Substitutions in an antibody Fv designed against a bacterial endonuclease

The target is a bacterial endonuclease, or possibly one domain of it.

Target sequence: MVIVYVLQGTKRRYVGITNNLERRLREHASSSHSEKLIGPHHPLYTEKTESHAEARVREKFLKSGQGRDYLKQKFPDT

Starting Fv, with heavy (HC) and light (LC) chains each numbered sequentially: VH: EVQLVESGGGLVQPGKSLKLSCEASGFFFSLSEMHWVRQAPGRGLESVAYISGSGGITKYADAVKGRFTVSRDNAKNLLFLQMNILKSEDTAMYYCARFDLFRAYWGQGTMVTVSS VL: DIQMTQSPSSLPASLGDRVTINCQASQDIKKGLNWYQQKPGKAPKLLIYYANNLADGVPSRFSGSGSGRDSSFTISSLESEDIGSYYCQQGYYNPYTFGPGTKLEIK

Structure prediction before any mutation:
Amino acid sequence: MVIVYVLQGTKRRYVGITNNLERRLREHASSSHSEKLIGPHHPLYTEKTESHAEARVREKFLKSGQGRDYLKQKFPDT
Amino acid sequence: EVQLVESGGGLVQPGKSLKLSCEASGFFFSLSEMHWVRQAPGRGLESVAYISGSGGITKYADAVKGRFTVSRDNAKNLLFLQMNILKSEDTAMYYCARFDLFRAYWGQGTMVTVSS
Amino acid sequence: DIQMTQSPSSLPASLGDRVTINCQASQDIKKGLNWYQQKPGKAPKLLIYYANNLADGVPSRFSGSGSGRDSSFTISSLESEDIGSYYCQQGYYNPYTFGPGTKLEIK
């Protein structure tokens, strides 16, 4: 099982995949690289997938121009 | 795995009230927008209500505004639909649904019949 | 509410036919349009998301196109398992709304 996730940060949104969301969120929270790139952040969206290949396809879509438009429309700044 | 289980349907007289429940599991419920969708026997799909993950934003189809209220209890992973002033045209199978970008999840539905 | 229309309402077709279903929204929904298939007694299944993207496990004979107010759904070569009802759904404004459906039948 692989999870596709989106973080909402003060600087930008971040899209990733992981087999352990809780561990990955802790890594983001303690990372100086994540702090510089994303800023303080929280989970915005997650979706479970059945395979790594499936998760990569979804990750690529969410990182694309279409995915960015979708996320902006679904989660407007409010 | 994602599971959605509706309950609370039944036979009810016009003008009366009924409260539907949906128990959610297998996902981060408090991060998920949720929807109620109904389908009258032999008819098409009709959205009924929307609620944001936090519960702070709700929206309704015109046909049910002022009569139906959607709510959620994120601590218990429960979604609710309070249906007041029921009419015969509200007779339908009621589904709770989660509409992700890449997949939709539906419960098995709970039947509501409004009849004298 | 955003009103959705769909044509045709009933579509008798033969195996191997190219079939097209059209959908129109009352307002601009950009590419926020999805297509669902529903078999009798079953929950609807997502086929196409964000106007023209194939959902996981959906055969390549299915496709979608369009933006703004007009969208279409095509099956390039109809197979017997494709029989059922098809719904467009706008996923741009809450509450989401569905088209009235198209019943696809073997002629």

All structures here are computed, so every effect on binding is a prediction and not a measurement.

Trial 1 makes the substitution LC Y49→F in the starting design, the first template. This framework tyrosine lies against target F61. The predicted change in binding is an increase, and the variant becomes the template. The phenylalanine keeps F61 and also reaches target Y70. Nearby, HC L101 gains contact with target L62, LC Y50 exchanges target F61 for D69, and LC N53 forms a hydrogen bond to target Q66. Removing the hydroxyl probably lets the ring settle more closely into this aromatic patch.

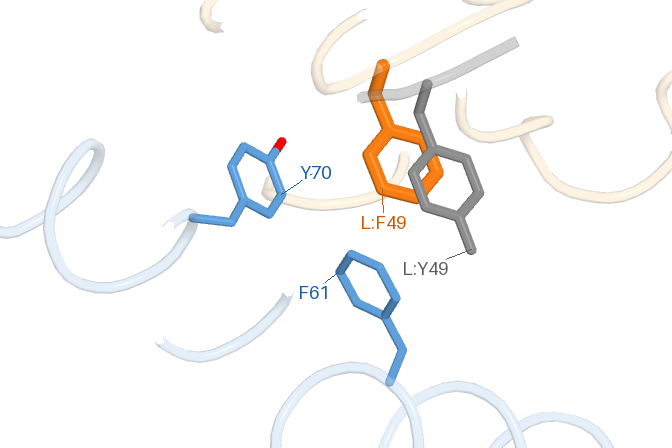
LC Y49→F beside target F61 and Y70, with the old side chain in gray, the new one in orange and target residues in blue. In every panel, a dashed line is a polar contact in that particular model; some don't hold up in repeat predictions, and the text doesn't count them.

Trial 2 tests LC Y50→K in CDR-L2, where the tyrosine spans target Q66, D69, Y70 and Q73. Predicted binding worsens sharply, and the template is retained. The variant cannot be placed on the target with confidence, so its contacts are unknown. Although lysine could in principle pair with target D69, a thin, flexible chain is probably a poor replacement for a broad ring lying along a helix.

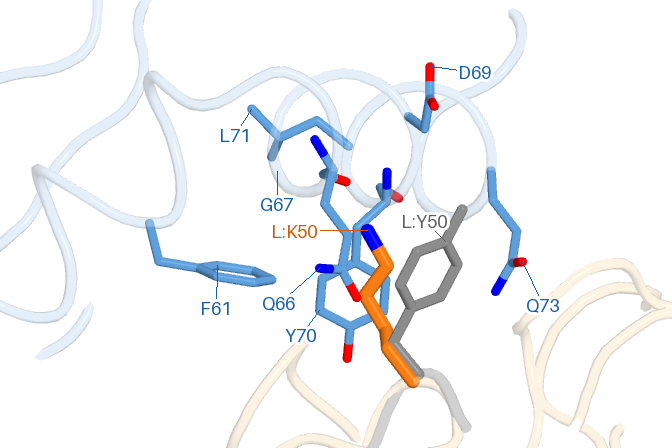
LC Y50→K, overlaid on the template's pose, with target F61, Q66, D69, Y70 and Q73 among the residues drawn.

Trial 3 introduces HC L101→Y in CDR-H3. The leucine sits among target Y45, L62, Y70, L71 and K74, and its backbone hydrogen-bonds to Y45 and Y70. The substitution greatly decreases the expected affinity and is dropped. No reliable bound arrangement emerges. The leucine appears to fit a mostly hydrophobic pocket closely, leaving little room for a longer, rigid ring with a polar tip.

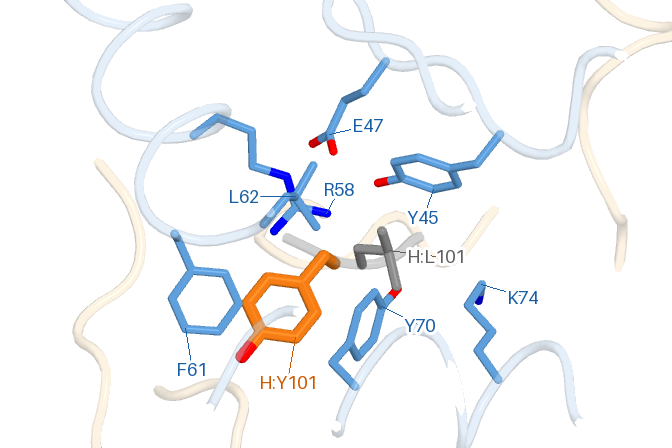
HC L101→Y with target Y45, E47, R58, F61, L62, Y70 and K74.

Trial 4 examines LC G91→S in CDR-L3, where the glycine backbone hydrogen-bonds to target Q73. With serine in place, the target is predicted to be engaged about as well as by the template, which stays unchanged. The same bond persists. Because it comes from the main chain, a small side chain can apparently be added without benefit or harm.

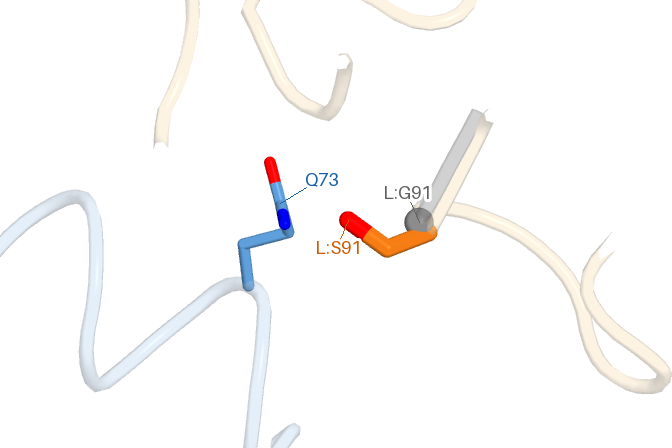
LC G91→S with target Q73.

Trial 5 evaluates LC Y96→D, replacing a CDR-L3 tyrosine that hydrogen-bonds to target K74. The result is a much looser predicted binder than the template and is not carried forward. The aspartate makes no steady contact with the target. Elsewhere, HC R103 gains a salt bridge to target E50, LC Y50 shifts from target D69 back to F61, and LC N53 loses its bond to target Q66. Aspartate is probably too short to reach the lysine, and it leaves a charge where a bulky ring may have supported the neighboring loops.

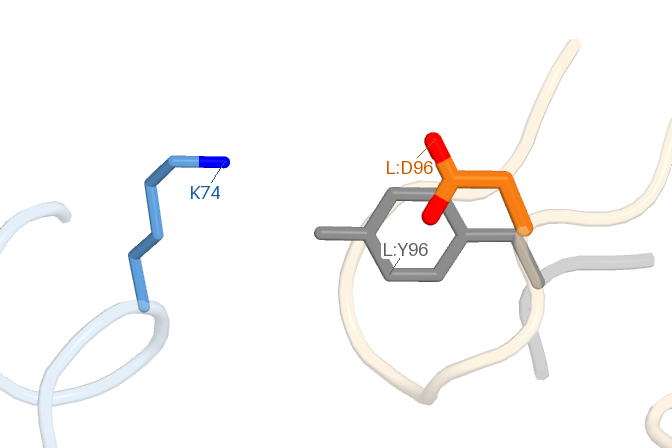
LC Y96→D with target K74.

Trial 6 makes LC Y96→F, again replacing the tyrosine bonded to target K74. The predicted change in binding is negligible, and the template keeps its tyrosine. Phenylalanine lacks the hydroxyl and only grazes K74. Taken with the aspartate result, this suggests that the uncharged ring matters much more than the hydrogen bond.

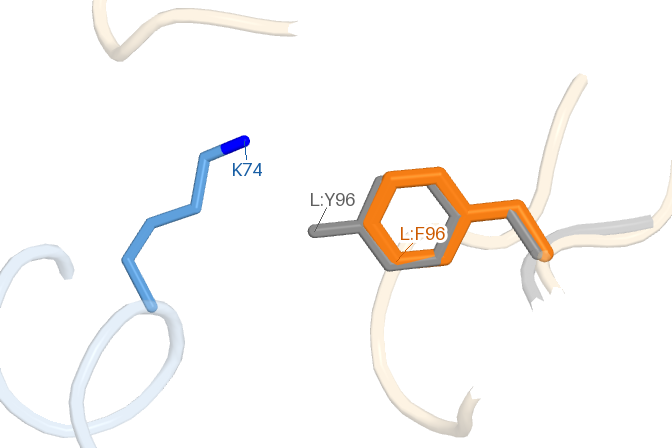
LC Y96→F with target K74.

Trial 7 combines HC F28→W, LC N53→F and LC D56→K. In CDR-H1, HC F28 touches target L21. In CDR-L2, LC N53 contacts target F61 and hydrogen-bonds to Q66, while LC D56 forms a salt bridge with target R58 but lies against the like-charged E54. Predicted binding improves greatly, and all three substitutions enter the template.

HC W28 now covers target L21, L25, P43 and T46, and nearby HC L31 adds target L44 and Y45. LC F53 rests against target F61 and Q66, without the hydrogen bond. LC K56 gives up the bridge to target R58 and forms salt bridges with E50 and E54. Broader nonpolar coverage and relief of charge repulsion are both plausible contributors, but the gain cannot be assigned to any one substitution.

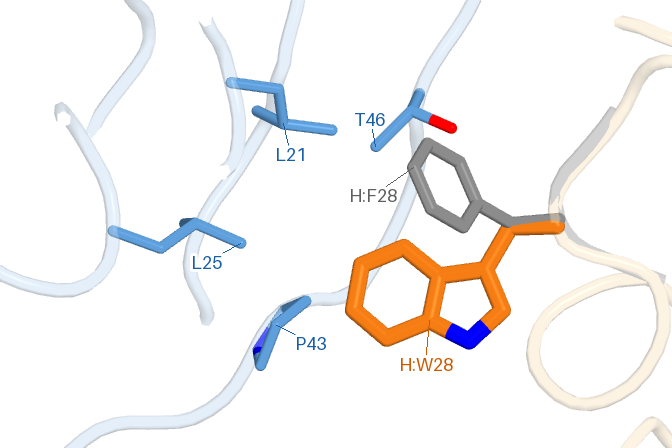
HC F28→W with target L21, L25, P43 and T46.

Trial 8 combines HC G26→I, HC L31→V and HC F102→L. In CDR-H1, the HC G26 backbone hydrogen-bonds to target K48, and HC L31 lies along target P43, L44 and Y45. In CDR-H3, HC F102 contacts target R58, F61 and L62. Together the substitutions greatly decrease the computed affinity, and none is kept. The position of this variant on the target is uncertain. Isoleucine might restrict the loop backbone, and the two smaller side chains might leave gaps, but this trial cannot separate those effects.

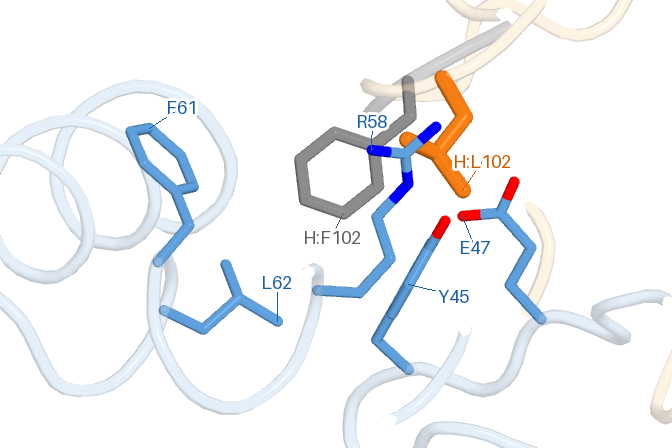
HC F102→L, overlaid on the template's pose, with target Y45, E47, R58, F61 and L62.

Trial 9 tests HC F102→L alone, replacing the ring that meets target R58, F61 and L62. With leucine in place, the target is predicted to be engaged far less well than by the template, which is retained. Again there is no dependable model of the complex. Leucine is hydrophobic but probably cannot match the flat face that phenylalanine offers to an arginine and another aromatic ring. This substitution is enough to account for the loss in trial 8, leaving the effects of the other two unresolved.

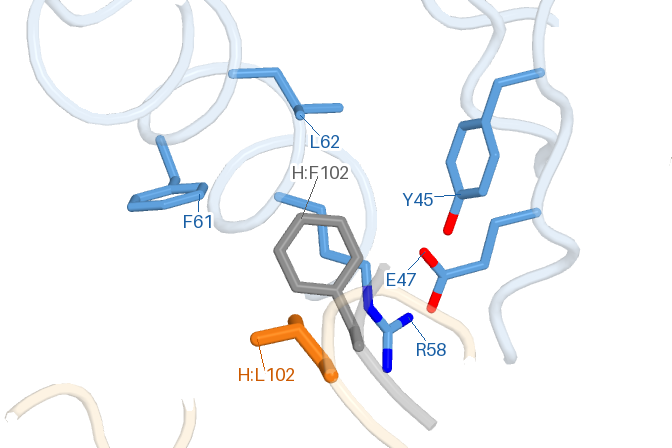
HC F102→L with target Y45, E47, R58, F61 and L62.

Trial 10 evaluates HC E33→W in CDR-H1. The glutamate, which forms a salt bridge with target K74 in the starting design, only brushes K74 and F75 in the current template. The variant is predicted to be a far looser binder and is discarded. It adopts no well-defined position on the target. Tryptophan may crowd this site while also removing a favorable charge near the lysine, so light contact need not mean free space.

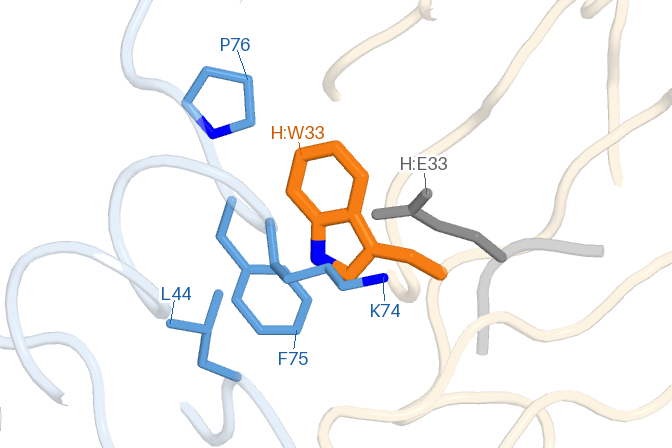
HC E33→W with target L44, K74, F75 and P76.

Trial 11 makes HC R103→L in CDR-H3, where the arginine has only marginal contact with target E47. The predicted change in binding is a large decrease, so the arginine stays. Leucine is equally peripheral to E47. LC Y50 gains contact with target Q66, but HC W28 loses target P43, and HC L31 loses target L44 and Y45. The local contacts do not explain the size of the effect. The arginine may help shape its loop or offset the acidic surface nearby.

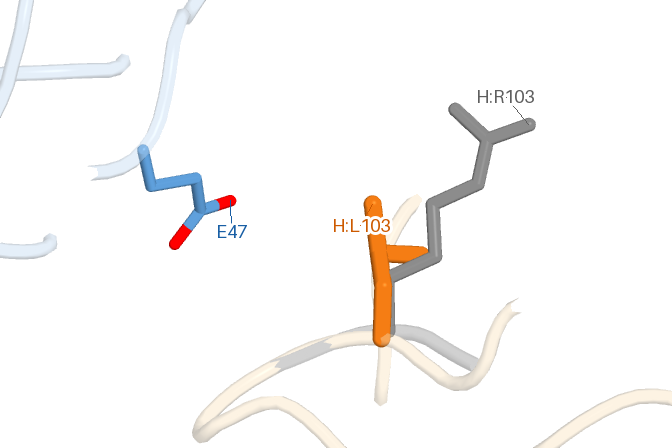
HC R103→L with target E47.

Trial 12 introduces HC D100→G in CDR-H3. The aspartate touches target Y45 and sits close to the like-charged E47. Predicted binding improves, and the variant becomes the template. Glycine itself makes only faint contact with target Y45, E47, Y70 and K74, but E47 gains hydrogen bonds from the HC F102 backbone and from HC Y105. Removing the carboxylate probably relieves repulsion and lets the loop close around the glutamate, perhaps helped by the flexibility of glycine.

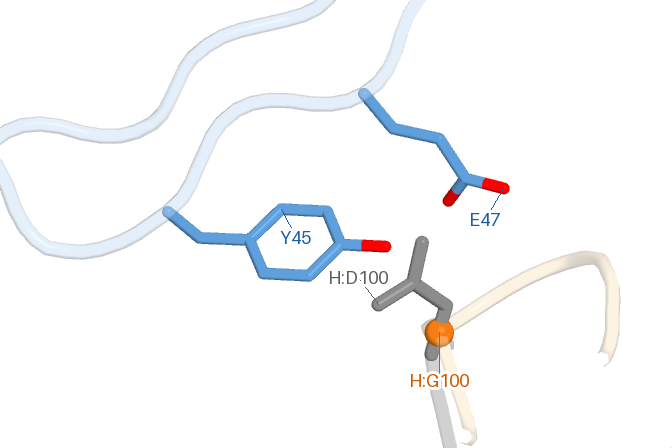
HC D100→G with target Y45 and E47.

Trial 13 tests LC Y50→S, replacing the ring that covers target Q66, D69, Y70 and Q73. The substitution greatly decreases the predicted affinity and is not adopted. Serine hydrogen-bonds to target Q66 through both backbone and side chain and still touches Y70, but loses D69 and Q73. LC N52 gains a bond to target Q66, the bond from LC K31 to that residue becomes a simple contact, and HC F102 loses its backbone bond to target E47. As with lysine, the likely cost is the missing aromatic surface, which the added polar contacts do not offset.

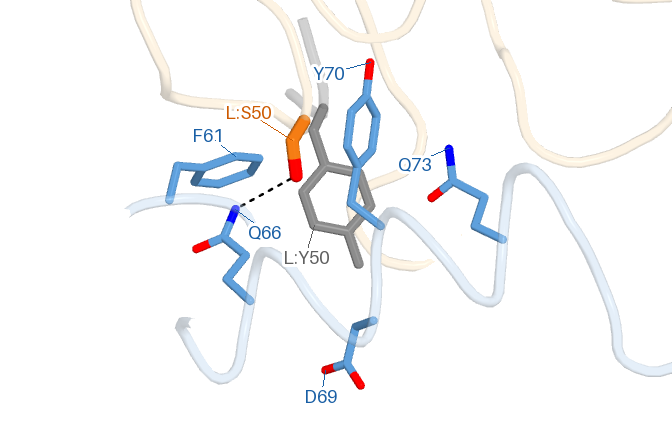
LC Y50→S with target F61, Q66, D69, Y70 and Q73.

Trial 14 repeats LC Y96→D on the current template, where the tyrosine still hydrogen-bonds to target K74. With aspartate in place, the modeled engagement of the target is much poorer than the template's, and the tyrosine is kept. Aspartate again finds no lasting target contact, this time without other contacts shifting. The agreement across two templates supports a preference for the ring over a short acidic side chain.

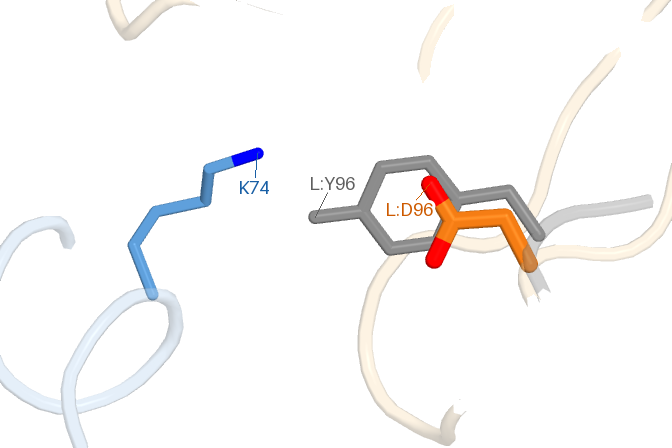
LC Y96→D with target K74.

Trial 15 evaluates HC L101→G. The leucine contacts target Y45, L62, Y70, L71 and K74, and its backbone now bonds to Y45, E47 and Y70. The result is a much weaker predicted binder than the template and is set aside. No trustworthy placement is obtained. Glycine presumably empties the pocket and loosens the backbone that makes those bonds. Since tyrosine also fares badly, the site seems to need a hydrophobic side chain of about leucine's size.

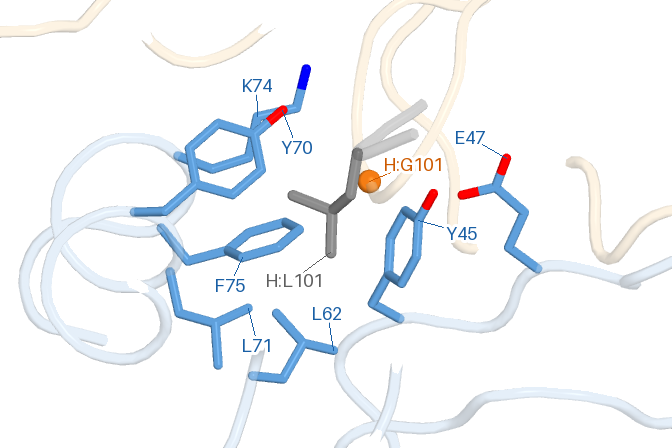
HC L101→G, overlaid on the template's pose, with target Y45, E47, L62, Y70, L71, K74 and F75.

Trial 16 makes LC K56→Y, replacing the lysine that lies against target E54 and forms salt bridges with E50 and E54. There is essentially no predicted change in binding, and the template stands. Tyrosine loses both bridges but rests against target E54 and V57. The HC R103 backbone gains a bond to target E47, while target R58 gains contact with LC F49 and a bond from the LC L54 backbone. These gains may balance the lost ion pairs, or the pairs may contribute little.

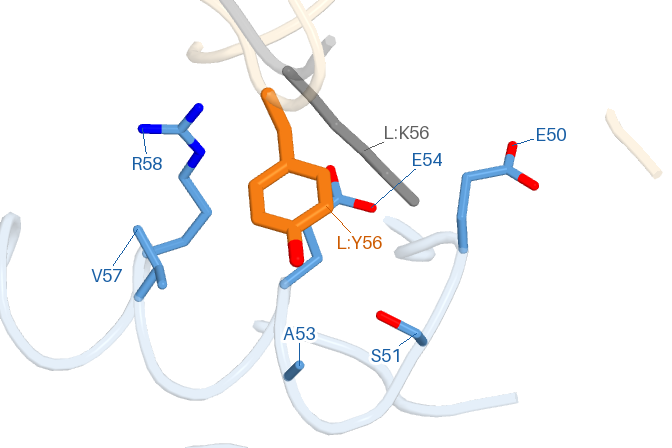
LC K56→Y with target E50, S51, A53, E54, V57 and R58.

Trial 17 tests LC K56→H, replacing the same lysine paired with target E50 and E54. Predicted binding holds at about the template's level, and the lysine is retained. Histidine hydrogen-bonds to target E50 and touches E54, and the contacts gained elsewhere match those seen with tyrosine. A full positive charge therefore seems unnecessary. Any contribution from this position in trial 7 may have come from removing the aspartate.

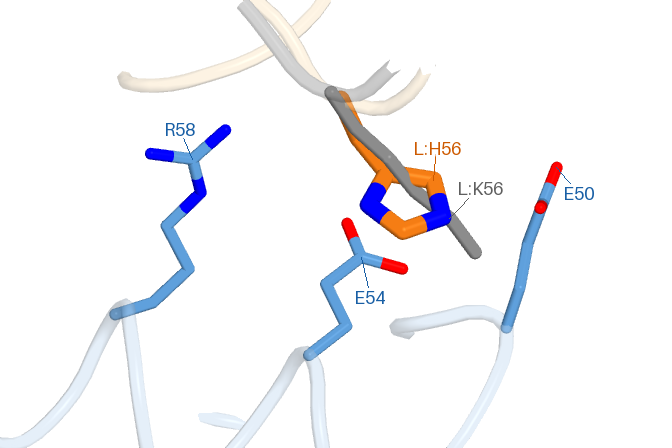
LC K56→H with target E50, E54 and R58.

The best design overall is the template established in trial 12, carrying HC F28→W, HC D100→G, LC Y49→F, LC N53→F and LC D56→K. It is predicted to bind far better than the starting design, and its interface is modeled with confidence.

Final Fv: VH: EVQLVESGGGLVQPGKSLKLSCEASGFWFSLSEMHWVRQAPGRGLESVAYISGSGGITKYADAVKGRFTVSRDNAKNLLFLQMNILKSEDTAMYYCARFGLFRAYWGQGTMVTVSS VL: DIQMTQSPSSLPASLGDRVTINCQASQDIKKGLNWYQQKPGKAPKLLIFYANFLAKGVPSRFSGSGSGRDSSFTISSLESEDIGSYYCQQGYYNPYTFGPGTKLEIK

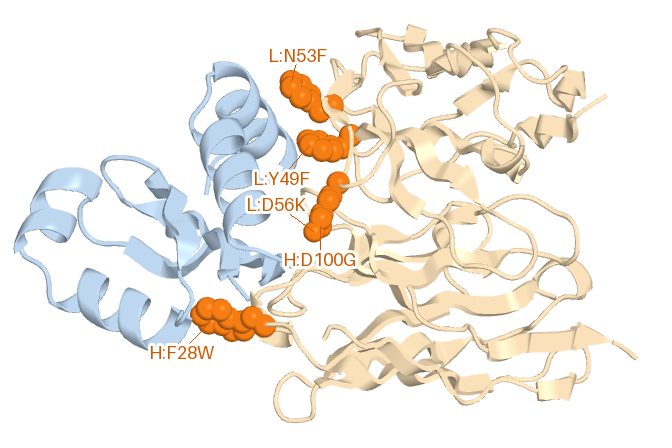
The final complex, with the target in pale blue, the binder in pale orange and side chains that differ from the start as orange spheres.

For this target, the predictions favor a closely fitted hydrophobic center: leucine at HC 101 among target Y45, L62, Y70 and L71, and phenylalanine at HC 102 against target R58, F61 and L62. Around it they favor aromatic rings, with phenylalanine at LC 49, tyrosine at LC 50 along the helix bearing target Q66 to Q73, and tyrosine or phenylalanine at LC 96 near target K74. Tryptophan at HC 28 and phenylalanine at LC 53 extend the nonpolar coverage, although their support comes only from a combined trial.

The predictions also favor keeping acidic side chains away from target E47 and probably E54, with glycine at HC 100 and lysine, tyrosine or histidine at LC 56. HC E33 and HC R103 are best retained even where their contacts look slight. They disfavor making HC L101 much larger or smaller, and replacing the rings at HC 102, LC 50 or LC 96 with nonaromatic side chains, even ones that promise a salt bridge or extra hydrogen bonds.